# Nanobody mutations against a Sphingomonas acyl-CoA thioesterase

The target is an acyl-CoA thioesterase from *Sphingomonas*.

Target sequence: MAFIRQTQVRFAHVDAAGIVFYPRYFEMVNAIVEDLFAACGEDFAELHLRQGKGVPTVNVAIDFTAPSRLGELLDFDLCLMRLGRSALTLGVEARCAGAQRLMGSVTLVRIDLASGASEAWPSDLATRLRNTLMDPAI

Starting nanobody, numbered sequentially along the chain: EVQLQESGGGLVQAGGSLRLSCAASGSTSGIIYTGWYRQAPGKQREVVAVIFADGGTDYVDSVKGRFTISRDNAKNTVYLQMNSLKPEDTAVYYCNVRRMVPGSRSEWGKGTLVTVSS

Predicted complex (target, then binder):
């Protein structure tokens, strides 16, 4: 298991029937991506405000396989699908009590905010991303 | 389940070359990457090289330019070509696959020893 975070389905996430409205899953996924970077020593405030770098999302592809309901606990799992020079593709799965709710991918690109140009992952950040997403210890 | 069998390890003098093979059998659908890891005596296991489903590759800095990971899809086999070997490359080398299937699965080979003598 690479990188796991649990999110509770709250009132703000659901429609009138108590079922998660699909854009709220994207907010949940983005929060876990931010947590990944924080775990790698590069929280988003530091990255954007002090370093002047960004990691905009350039692709999201998700299959929603079952509804999630108010009060449920969702286990999100991120795994490494691709680490390129400037791009990172993460596999995403969410489960509730072991049953799948969604599966898909998210692609981020590292950019310099001032120029808007893509740039390579720093070597040490690439290493921390690999170790976090591919860690064989567990 | 995927079964992995490594081969190609052995004793080699510094400056030499070896090619490791990792043959995969069983349920090979959904593989998102195949990686080579190594564990030197007294050290933690570390990733060395990875080949992704799309054919892209990535390497740890200490082996860039010396090691090449490649794949033969017809044989379900991933290779690690190791050139310009150094004594610090001495380790047990493990093959690993990751599949994106319900429950996300990671499978490991039993390892093959590479010893680089000076």
């Amino acid at each position: 298991m690479a990188f796991i975070r649990q999110t509770q389905v709250r009132f703000a996430h659901v429609d009138a029937a108590g079922i998660v409205f699909y854009p709220r899953y994207f907010e949940m996924v983005n929060a876990i991506v931010e947590d990944l970077f924080a775990a790698c020593g590069e929280d988003f405030a530091e990255l954007h405000l002090r370093q002047g770098k960004g990691v905009p999302t350039v692709n999201v592809a998700i299959d929603f396989t079952a509804p999630s309901r108010l009060g449920e606990l969702l286990d999100f799992d991120l795994c490494l699908m691709r680490l390129g020079r400037s791009a990172l593709t993460l596999g995403v799965e969410a489960r509730c009590a072991g049953a799948q709710r969604l599966m898909g991918s998210v692609t981020l690109v590292r950019i310099d905010l001032a120029s808007g140009a893509s740039e390579a992952w720093p070597s040490d950040l690439a290493t921390r991303l690999r170790n976090t997403l591919m860690d064989p210890a567990i | 389940e995927v079964q992995l069998q490594e081969s190609g390890g052995g004793l080699v003098q510094a400056g030499g070359s070896l090619r490791l093979s990792c043959a995969a059998s069983g349920s090979t659908s959904g593989i998102i990457y195949t990686g080579w890891y190594r564990q030197a005596p007294g050290k933690q296991r570390e990733v060395v090289a990875v080949i992704f489903a799309d054919g892209g590759t990535d390497y740890v800095d200490s082996v860039k330019g010396r090691f090449t990971i490649s794949r033969d899809n017809a044989k379900n086999t991933v290779y690690l070509q190791m050139n310009s070997l150094k004594p610090e490359d001495t380790a047990v080398y493990y093959c690993n696959v990751r599949r994106m299937v319900p429950g996300s699965r990671s499978e490991w080979g039993k390892g093959t020893l590479v010893t680089v003598s000076s």

All structures and binding effects described here are computed estimates that await experimental testing.

## Design 1: Tyr33Val

Tyr33Val, in the binder's CDR1, is predicted to diminish binding sharply. In the parent, here the starting nanobody, the tyrosine rests against target Leu80 and Met134. The mutant has no reliably modelled binding mode, possibly because valine is too short to reach this hydrophobic surface.

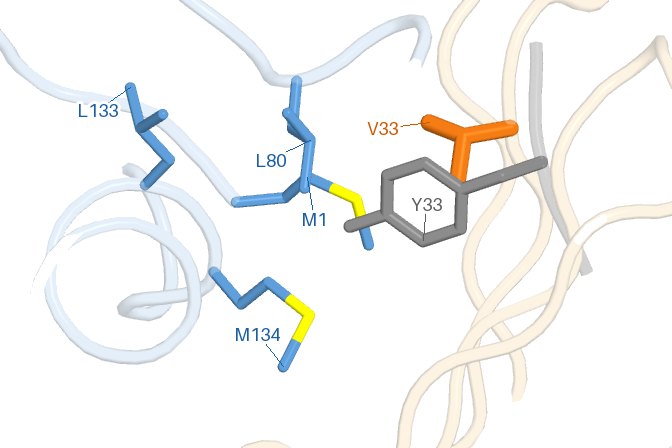
Tyr33Val near target Leu80, Leu133 and Met134, with the old side chain in gray, the new one in orange and target residues in blue. These views use one predicted model apiece and draw its polar contacts as dashes; only those that persist from model to model count as bonds in the text.

## Design 2: Val50Met and Arg98Lys

The calculation strongly disfavors Val50Met in CDR2 combined with Arg98Lys in CDR3. The parent's Val50 sits against target Met134, and its Arg98 forms a salt bridge with target Asp77. The mutant cannot be placed on the target with confidence, and neither mutation can be singled out as the cause.

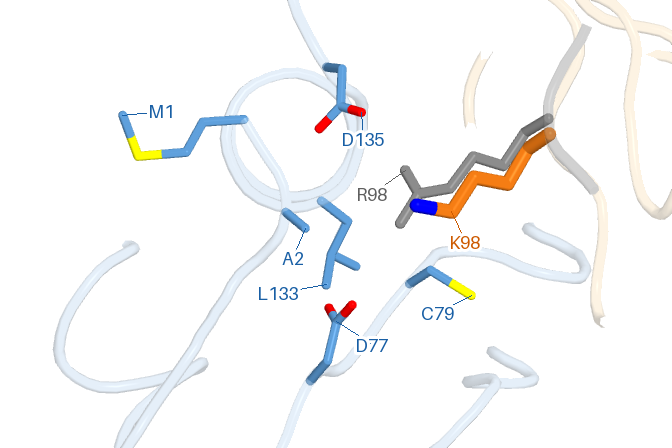
Arg98Lys with target residues including Asp77, Cys79 and Asp135.

## Design 3: Asp54Glu

With Asp54Glu in CDR2, the design underperforms badly in silico. The parent's aspartate makes a salt bridge with target Arg82. Glutamate keeps the charge but adds a methylene group, and no dependable complex emerges, which suggests that side-chain length matters here as well as charge.

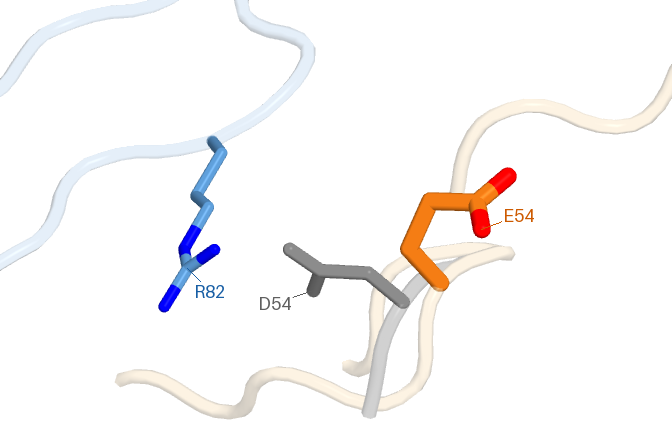
Asp54Glu beside target Arg82.

## Design 4: Arg98Lys and Gly103Leu

Together, the CDR3 mutations Arg98Lys and Gly103Leu are predicted to diminish binding greatly. In the parent, Arg98 pairs with target Asp77 and the Gly103 backbone hydrogen-bonds to target Glu93. The mutant's placement is uncertain. Leucine may restrict a loop shape that glycine allows, but the two effects cannot be separated.

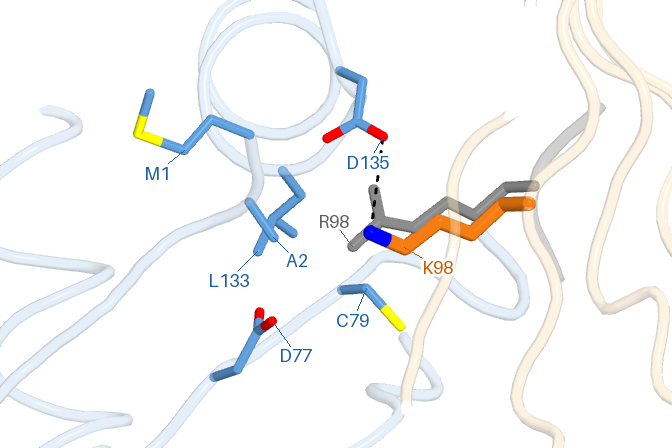
Arg98Lys shown with target Met1, Asp77, Cys79 and nearby residues.

## Design 5: Val101Pro

Val101Pro, in CDR3, is predicted to boost binding substantially. The valine only grazes target Glu93, whereas the proline lies against both Glu93 and Met103. Binder Pro102 gains contact with target Asp77 and Cys79, and binder Asp54 adds packing against target Arg82.

The salt bridge from binder Arg98 to target Asp77 disappears, as does the contact of binder Met100 with target Val92. Consecutive prolines probably stiffen the loop in a shape that suits the target's strands, outweighing those losses. This design becomes the parent.

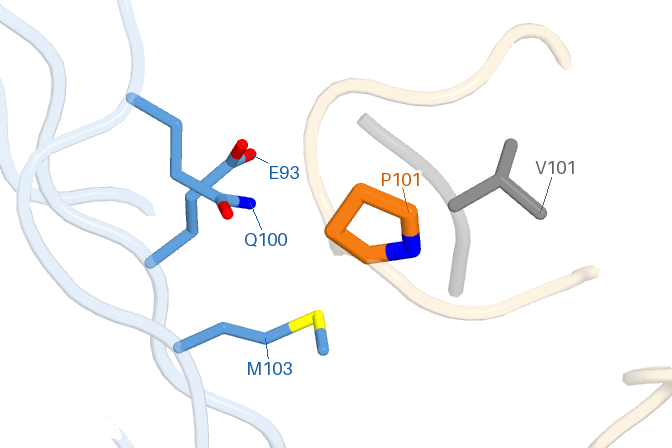
Val101Pro with target Glu93, Gln100 and Met103.

## Design 6: Tyr59Trp

Tyr59Trp, in CDR2, is disfavored by the calculation. Both aromatic side chains make only marginal contact with target Arg130, but binder Asp61 loses its hydrogen bond to target Ser123. The larger ring may disturb this neighboring stretch of the binder.

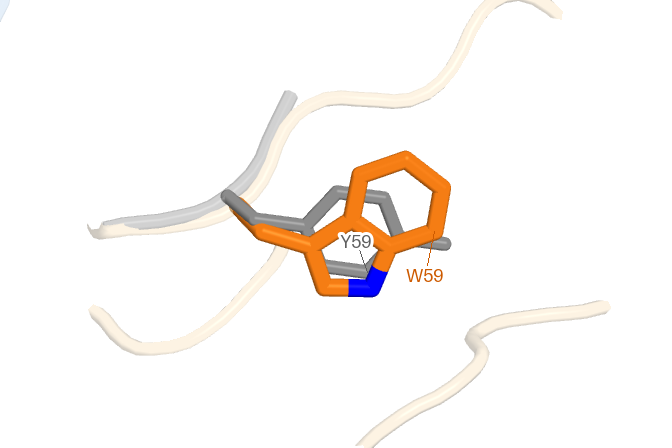
Tyr59Trp, with no target residue near enough to be shown.

## Design 7: Gly56Gln and Pro102Ile

The design carrying Gly56Gln in CDR2 and Pro102Ile in CDR3 underperforms severely in silico. The parent's Gly56 scarcely reaches target Arg82, while its Pro102 nestles against target Asp77, Cys79, Gly91, Val92 and Glu93. No trustworthy arrangement is found for the mutant. Losing the proline ring is a plausible cause, though the glutamine may also contribute.

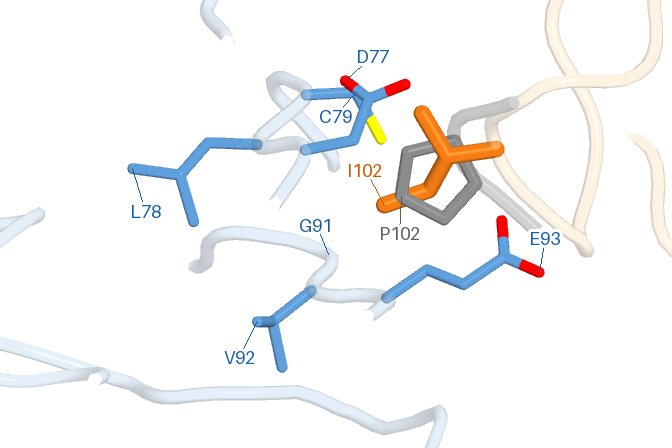
Pro102Ile among target residues Asp77 to Cys79 and Gly91 to Glu93.

## Design 8: Gly56Glu

A large drop in binding is predicted for Gly56Glu in CDR2. Where glycine makes little contact, glutamate leans on target Arg82 and forms a salt bridge with it. However, binder Asp54 keeps its own salt bridge but loses its packing against that arginine. The neighboring carboxylates may repel each other or compete for the same partner, so an extra salt bridge need not help.

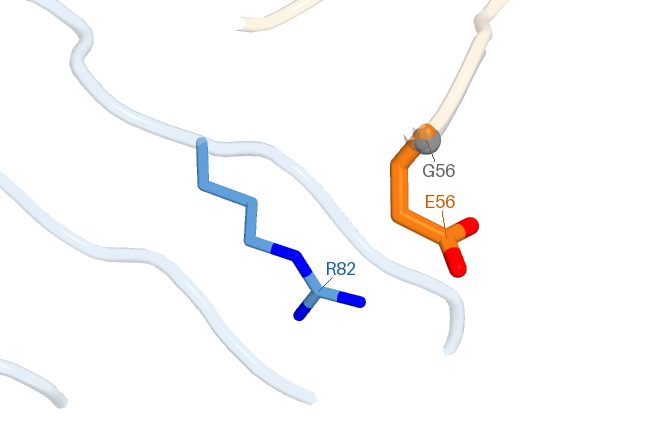
Gly56Glu next to target Arg82.

## Design 9: Gly56Leu

Gly56Leu, at the same CDR2 position, outperforms the parent in silico. Leucine turns a glancing contact with target Arg82 into packing and leaves the interactions of binder Asp54 intact, although binder Val47 loses contact with target Arg130. Arginine has a long hydrocarbon stem, which leucine plausibly covers without competing for the charged tip. This design, carrying Pro101 and Leu56, is the new parent.

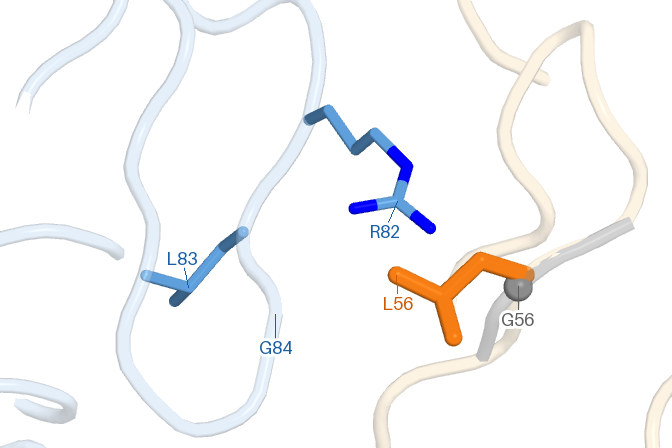
Gly56Leu alongside target Arg82, Leu83 and Gly84.

## Design 10: Tyr33Arg

The CDR1 mutation Tyr33Arg is predicted to diminish binding. Arginine retains tyrosine's contact with target Met134 but trades packing against target Leu80 for a hydrogen bond to its backbone. Binder Tyr37 and Val47 regain contact with target Met134 and Arg130, respectively, while binder Asp58 loses its packing against Arg130. Taken with the valine result, this suggests that the site prefers a broad aromatic ring.

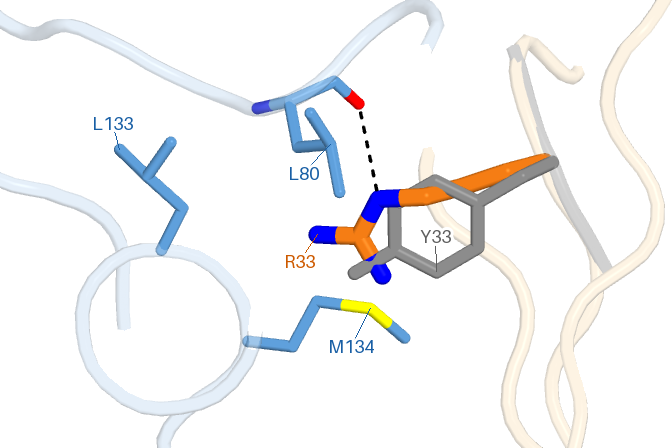
Tyr33Arg with target Leu80, Leu133 and Met134.

## Design 11: Met100Gln

Met100Gln, in CDR3, is heavily disfavored by the calculation. Methionine lies against target Met81, Gly91 and Met103. Glutamine keeps the methionine contacts, loses Gly91 and hydrogen-bonds to the backbone of target Gly104. That bond probably fails to repay the cost of stripping water from an amide in such nonpolar surroundings.

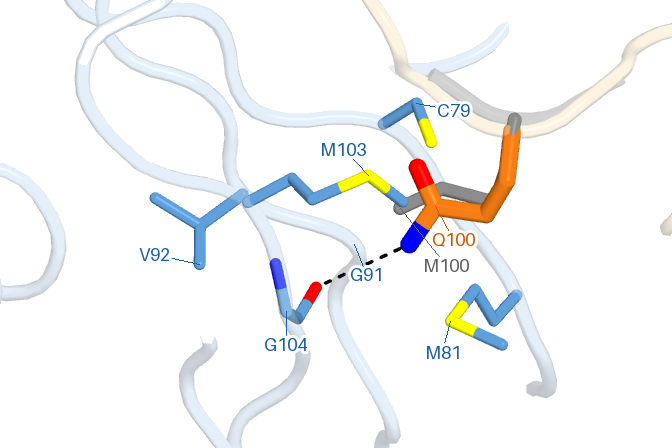
Met100Gln amid target residues including Met81, Gly91, Met103 and Gly104.

## Design 12: Leu56Thr

Predicted binding is greatly diminished by Leu56Thr in CDR2. Threonine replaces leucine's packing against target Arg82 with a hydrogen bond, and binder Asp54 also loses its packing there. As with glutamate, a polar partner for the arginine appears less useful at this position than nonpolar cover.

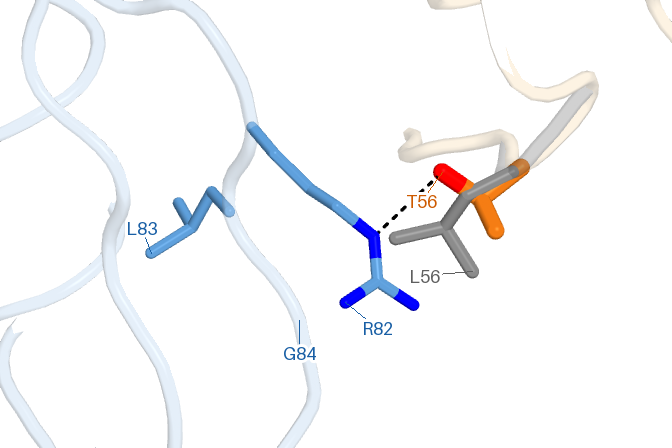
Leu56Thr near target Arg82, Leu83 and Gly84.

## Design 13: Pro102Gly

Pro102Gly, in CDR3, underperforms by a wide margin in silico. The proline's broad contact with the target strands, from Asp77 and Cys79 across to Glu93, shrinks to a faint touch on Glu93 and Arg95. Binder Pro101 also loses target Glu93, although binder Met100 picks it up and binder Ile32 reaches target Cys79. Glycine likely costs the loop both contact surface and rigidity.

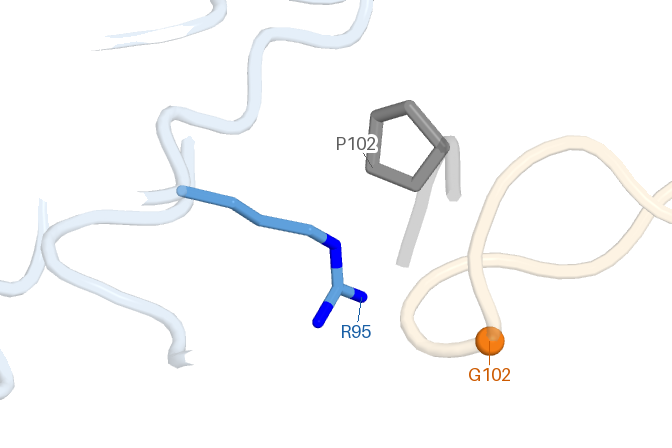
Pro102Gly near target Arg95, with the parent overlaid on the mutant's pose.

## Design 14: Gly103Phe and Ser106Pro

The CDR3 pair Gly103Phe and Ser106Pro is strongly disfavored by the calculation. Phenylalanine rests on target Asp77 and Glu93, but glycine's backbone hydrogen bond to Glu93 is gone. Serine only brushes target Ile138, and the proline replacing it has no consistent contact.

Binder Met100, Pro101 and Pro102 lose contact with target Met103, Glu93 and Asp77, respectively. The loop appears to be unseated, and either mutation could be responsible.

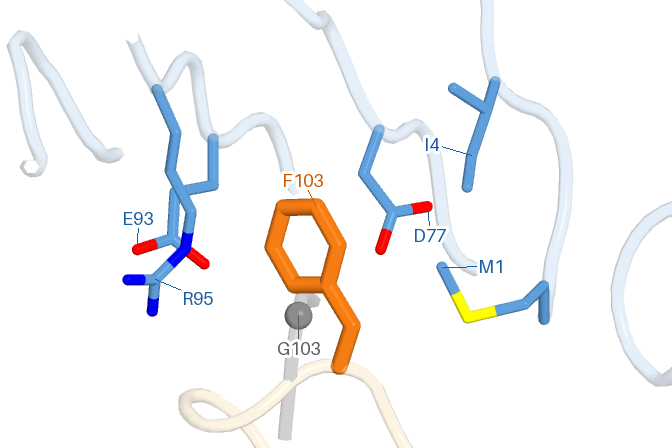
Gly103Phe with target residues including Asp77, Glu93 and Arg95.

## Design 15: Asp58Tyr

Asp58Tyr, in CDR2, is predicted to diminish binding markedly. Tyrosine still lies against target Arg130 but cannot reproduce the aspartate's salt bridge. Binder Val47, Phe52 and Asp54 also lose packing against target Met134, Leu83 and Arg82, respectively. The charge pair may therefore help hold this whole face of the nanobody in position.

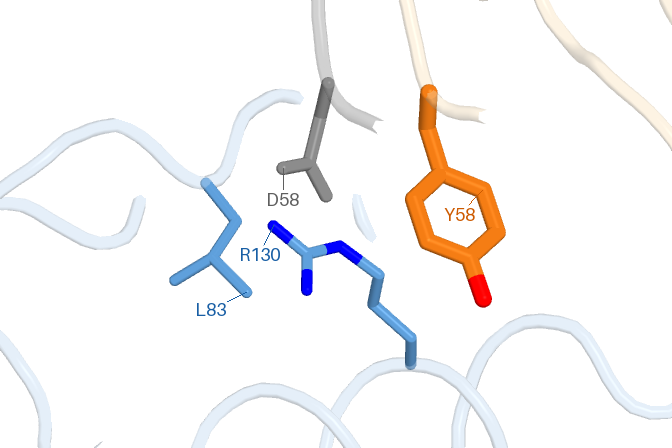
Asp58Tyr with target Leu83 and Arg130.

## Design 16: Arg98Lys and Met100Phe

Combining Arg98Lys and Met100Phe in CDR3 is predicted to boost binding. Arg98, which has only weak contacts in this parent, gives way to a lysine that settles against target Cys79. Phenylalanine keeps methionine's contacts with target Met81 and Met103 and exchanges Gly91 for Gly104. Binder Tyr37, Val47 and Pro102 gain contact with target Met134, Arg130 and Leu78, respectively.

An aromatic ring plausibly suits the methionine-lined patch, and lysine may be tolerated now that there is no Asp77 salt bridge to lose. Neither mutation is tested alone, so the gain belongs to the pair, and both pass into the new parent.

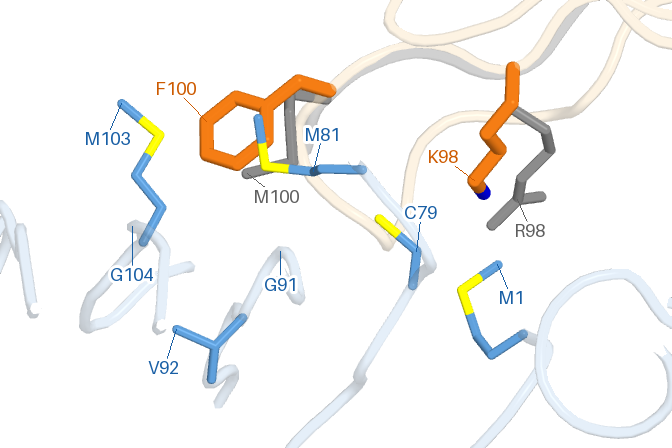
Met100Phe and Arg98Lys with target residues including Cys79, Met81, Met103 and Gly104.

## Design 17: Tyr59Arg

Tyr59Arg, in CDR2, leaves predicted binding essentially unchanged. Like tyrosine, arginine hardly reaches target Arg130, and the other contacts persist. The position seems peripheral, able to accept a flexible side chain more readily than a bulky tryptophan. The parent is retained.

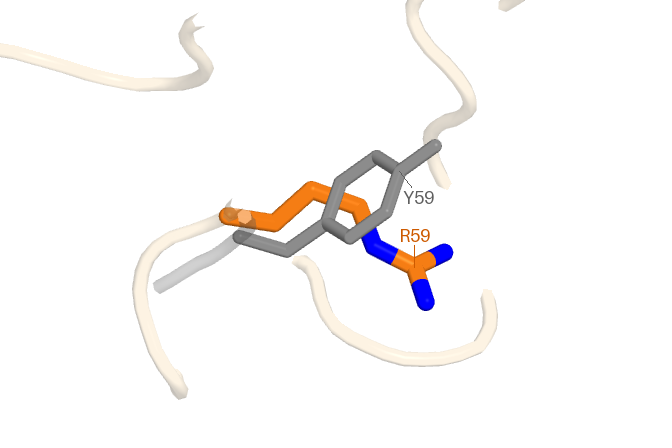
Tyr59Arg, with no target residue within drawing distance.

## Final design

Design 16 is the best overall, carrying Gly56Leu, Arg98Lys, Met100Phe and Val101Pro. It far outperforms the starting nanobody in silico, and its interface is modelled with confidence.

Final sequence: EVQLQESGGGLVQAGGSLRLSCAASGSTSGIIYTGWYRQAPGKQREVVAVIFADGLTDYVDSVKGRFTISRDNAKNTVYLQMNSLKPEDTAVYYCNVKRFPPGSRSEWGKGTLVTVSS

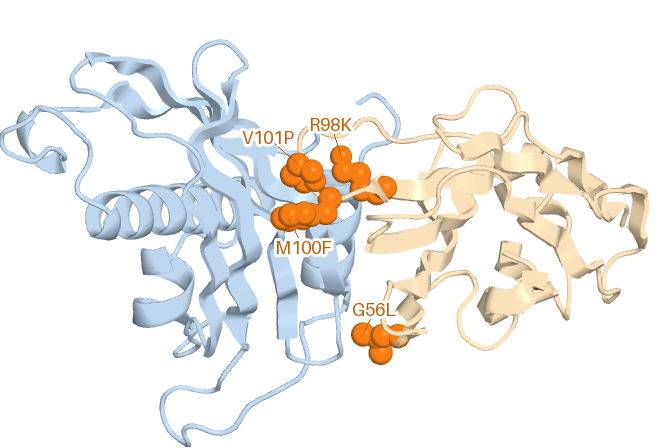
The final complex, with the target in pale blue, the binder in pale orange and the side chains that differ from the start as orange spheres.

## What the target asks of a binder

Against the target's strands, the predictions favor a compact, largely nonpolar CDR3. Binder position 100 suits a hydrophobic side chain between target Met81 and Met103, with Phe100 and Lys98 favored as a pair. Prolines at binder positions 101 and 102 supply close packing and probably rigidity. Binder Gly103 bonds to target Glu93 through its backbone, and its replacements are disfavored, though tested only alongside other mutations.

Around target Leu80 and Met134, the predictions favor keeping the binder's aromatic Tyr33. Binder Ile32, Val50 and Phe52 extend this nonpolar surface, while framework residues Tyr37, Arg45, Val47 and Trp108 cover target Met134, Pro136 and Arg130. None of these supporting positions is varied alone.

The target's arginines are best matched in the calculation by binder aspartates, Asp54 for Arg82 and Asp58 for Arg130, with nonpolar Leu56 alongside Arg82. The predictions argue against lengthening Asp54, removing the charge of Asp58, putting tryptophan at binder position 59 or giving up Pro102. They also disfavor the polar replacements tried at binder positions 33, 56 and 100, even where these add a hydrogen bond or salt bridge.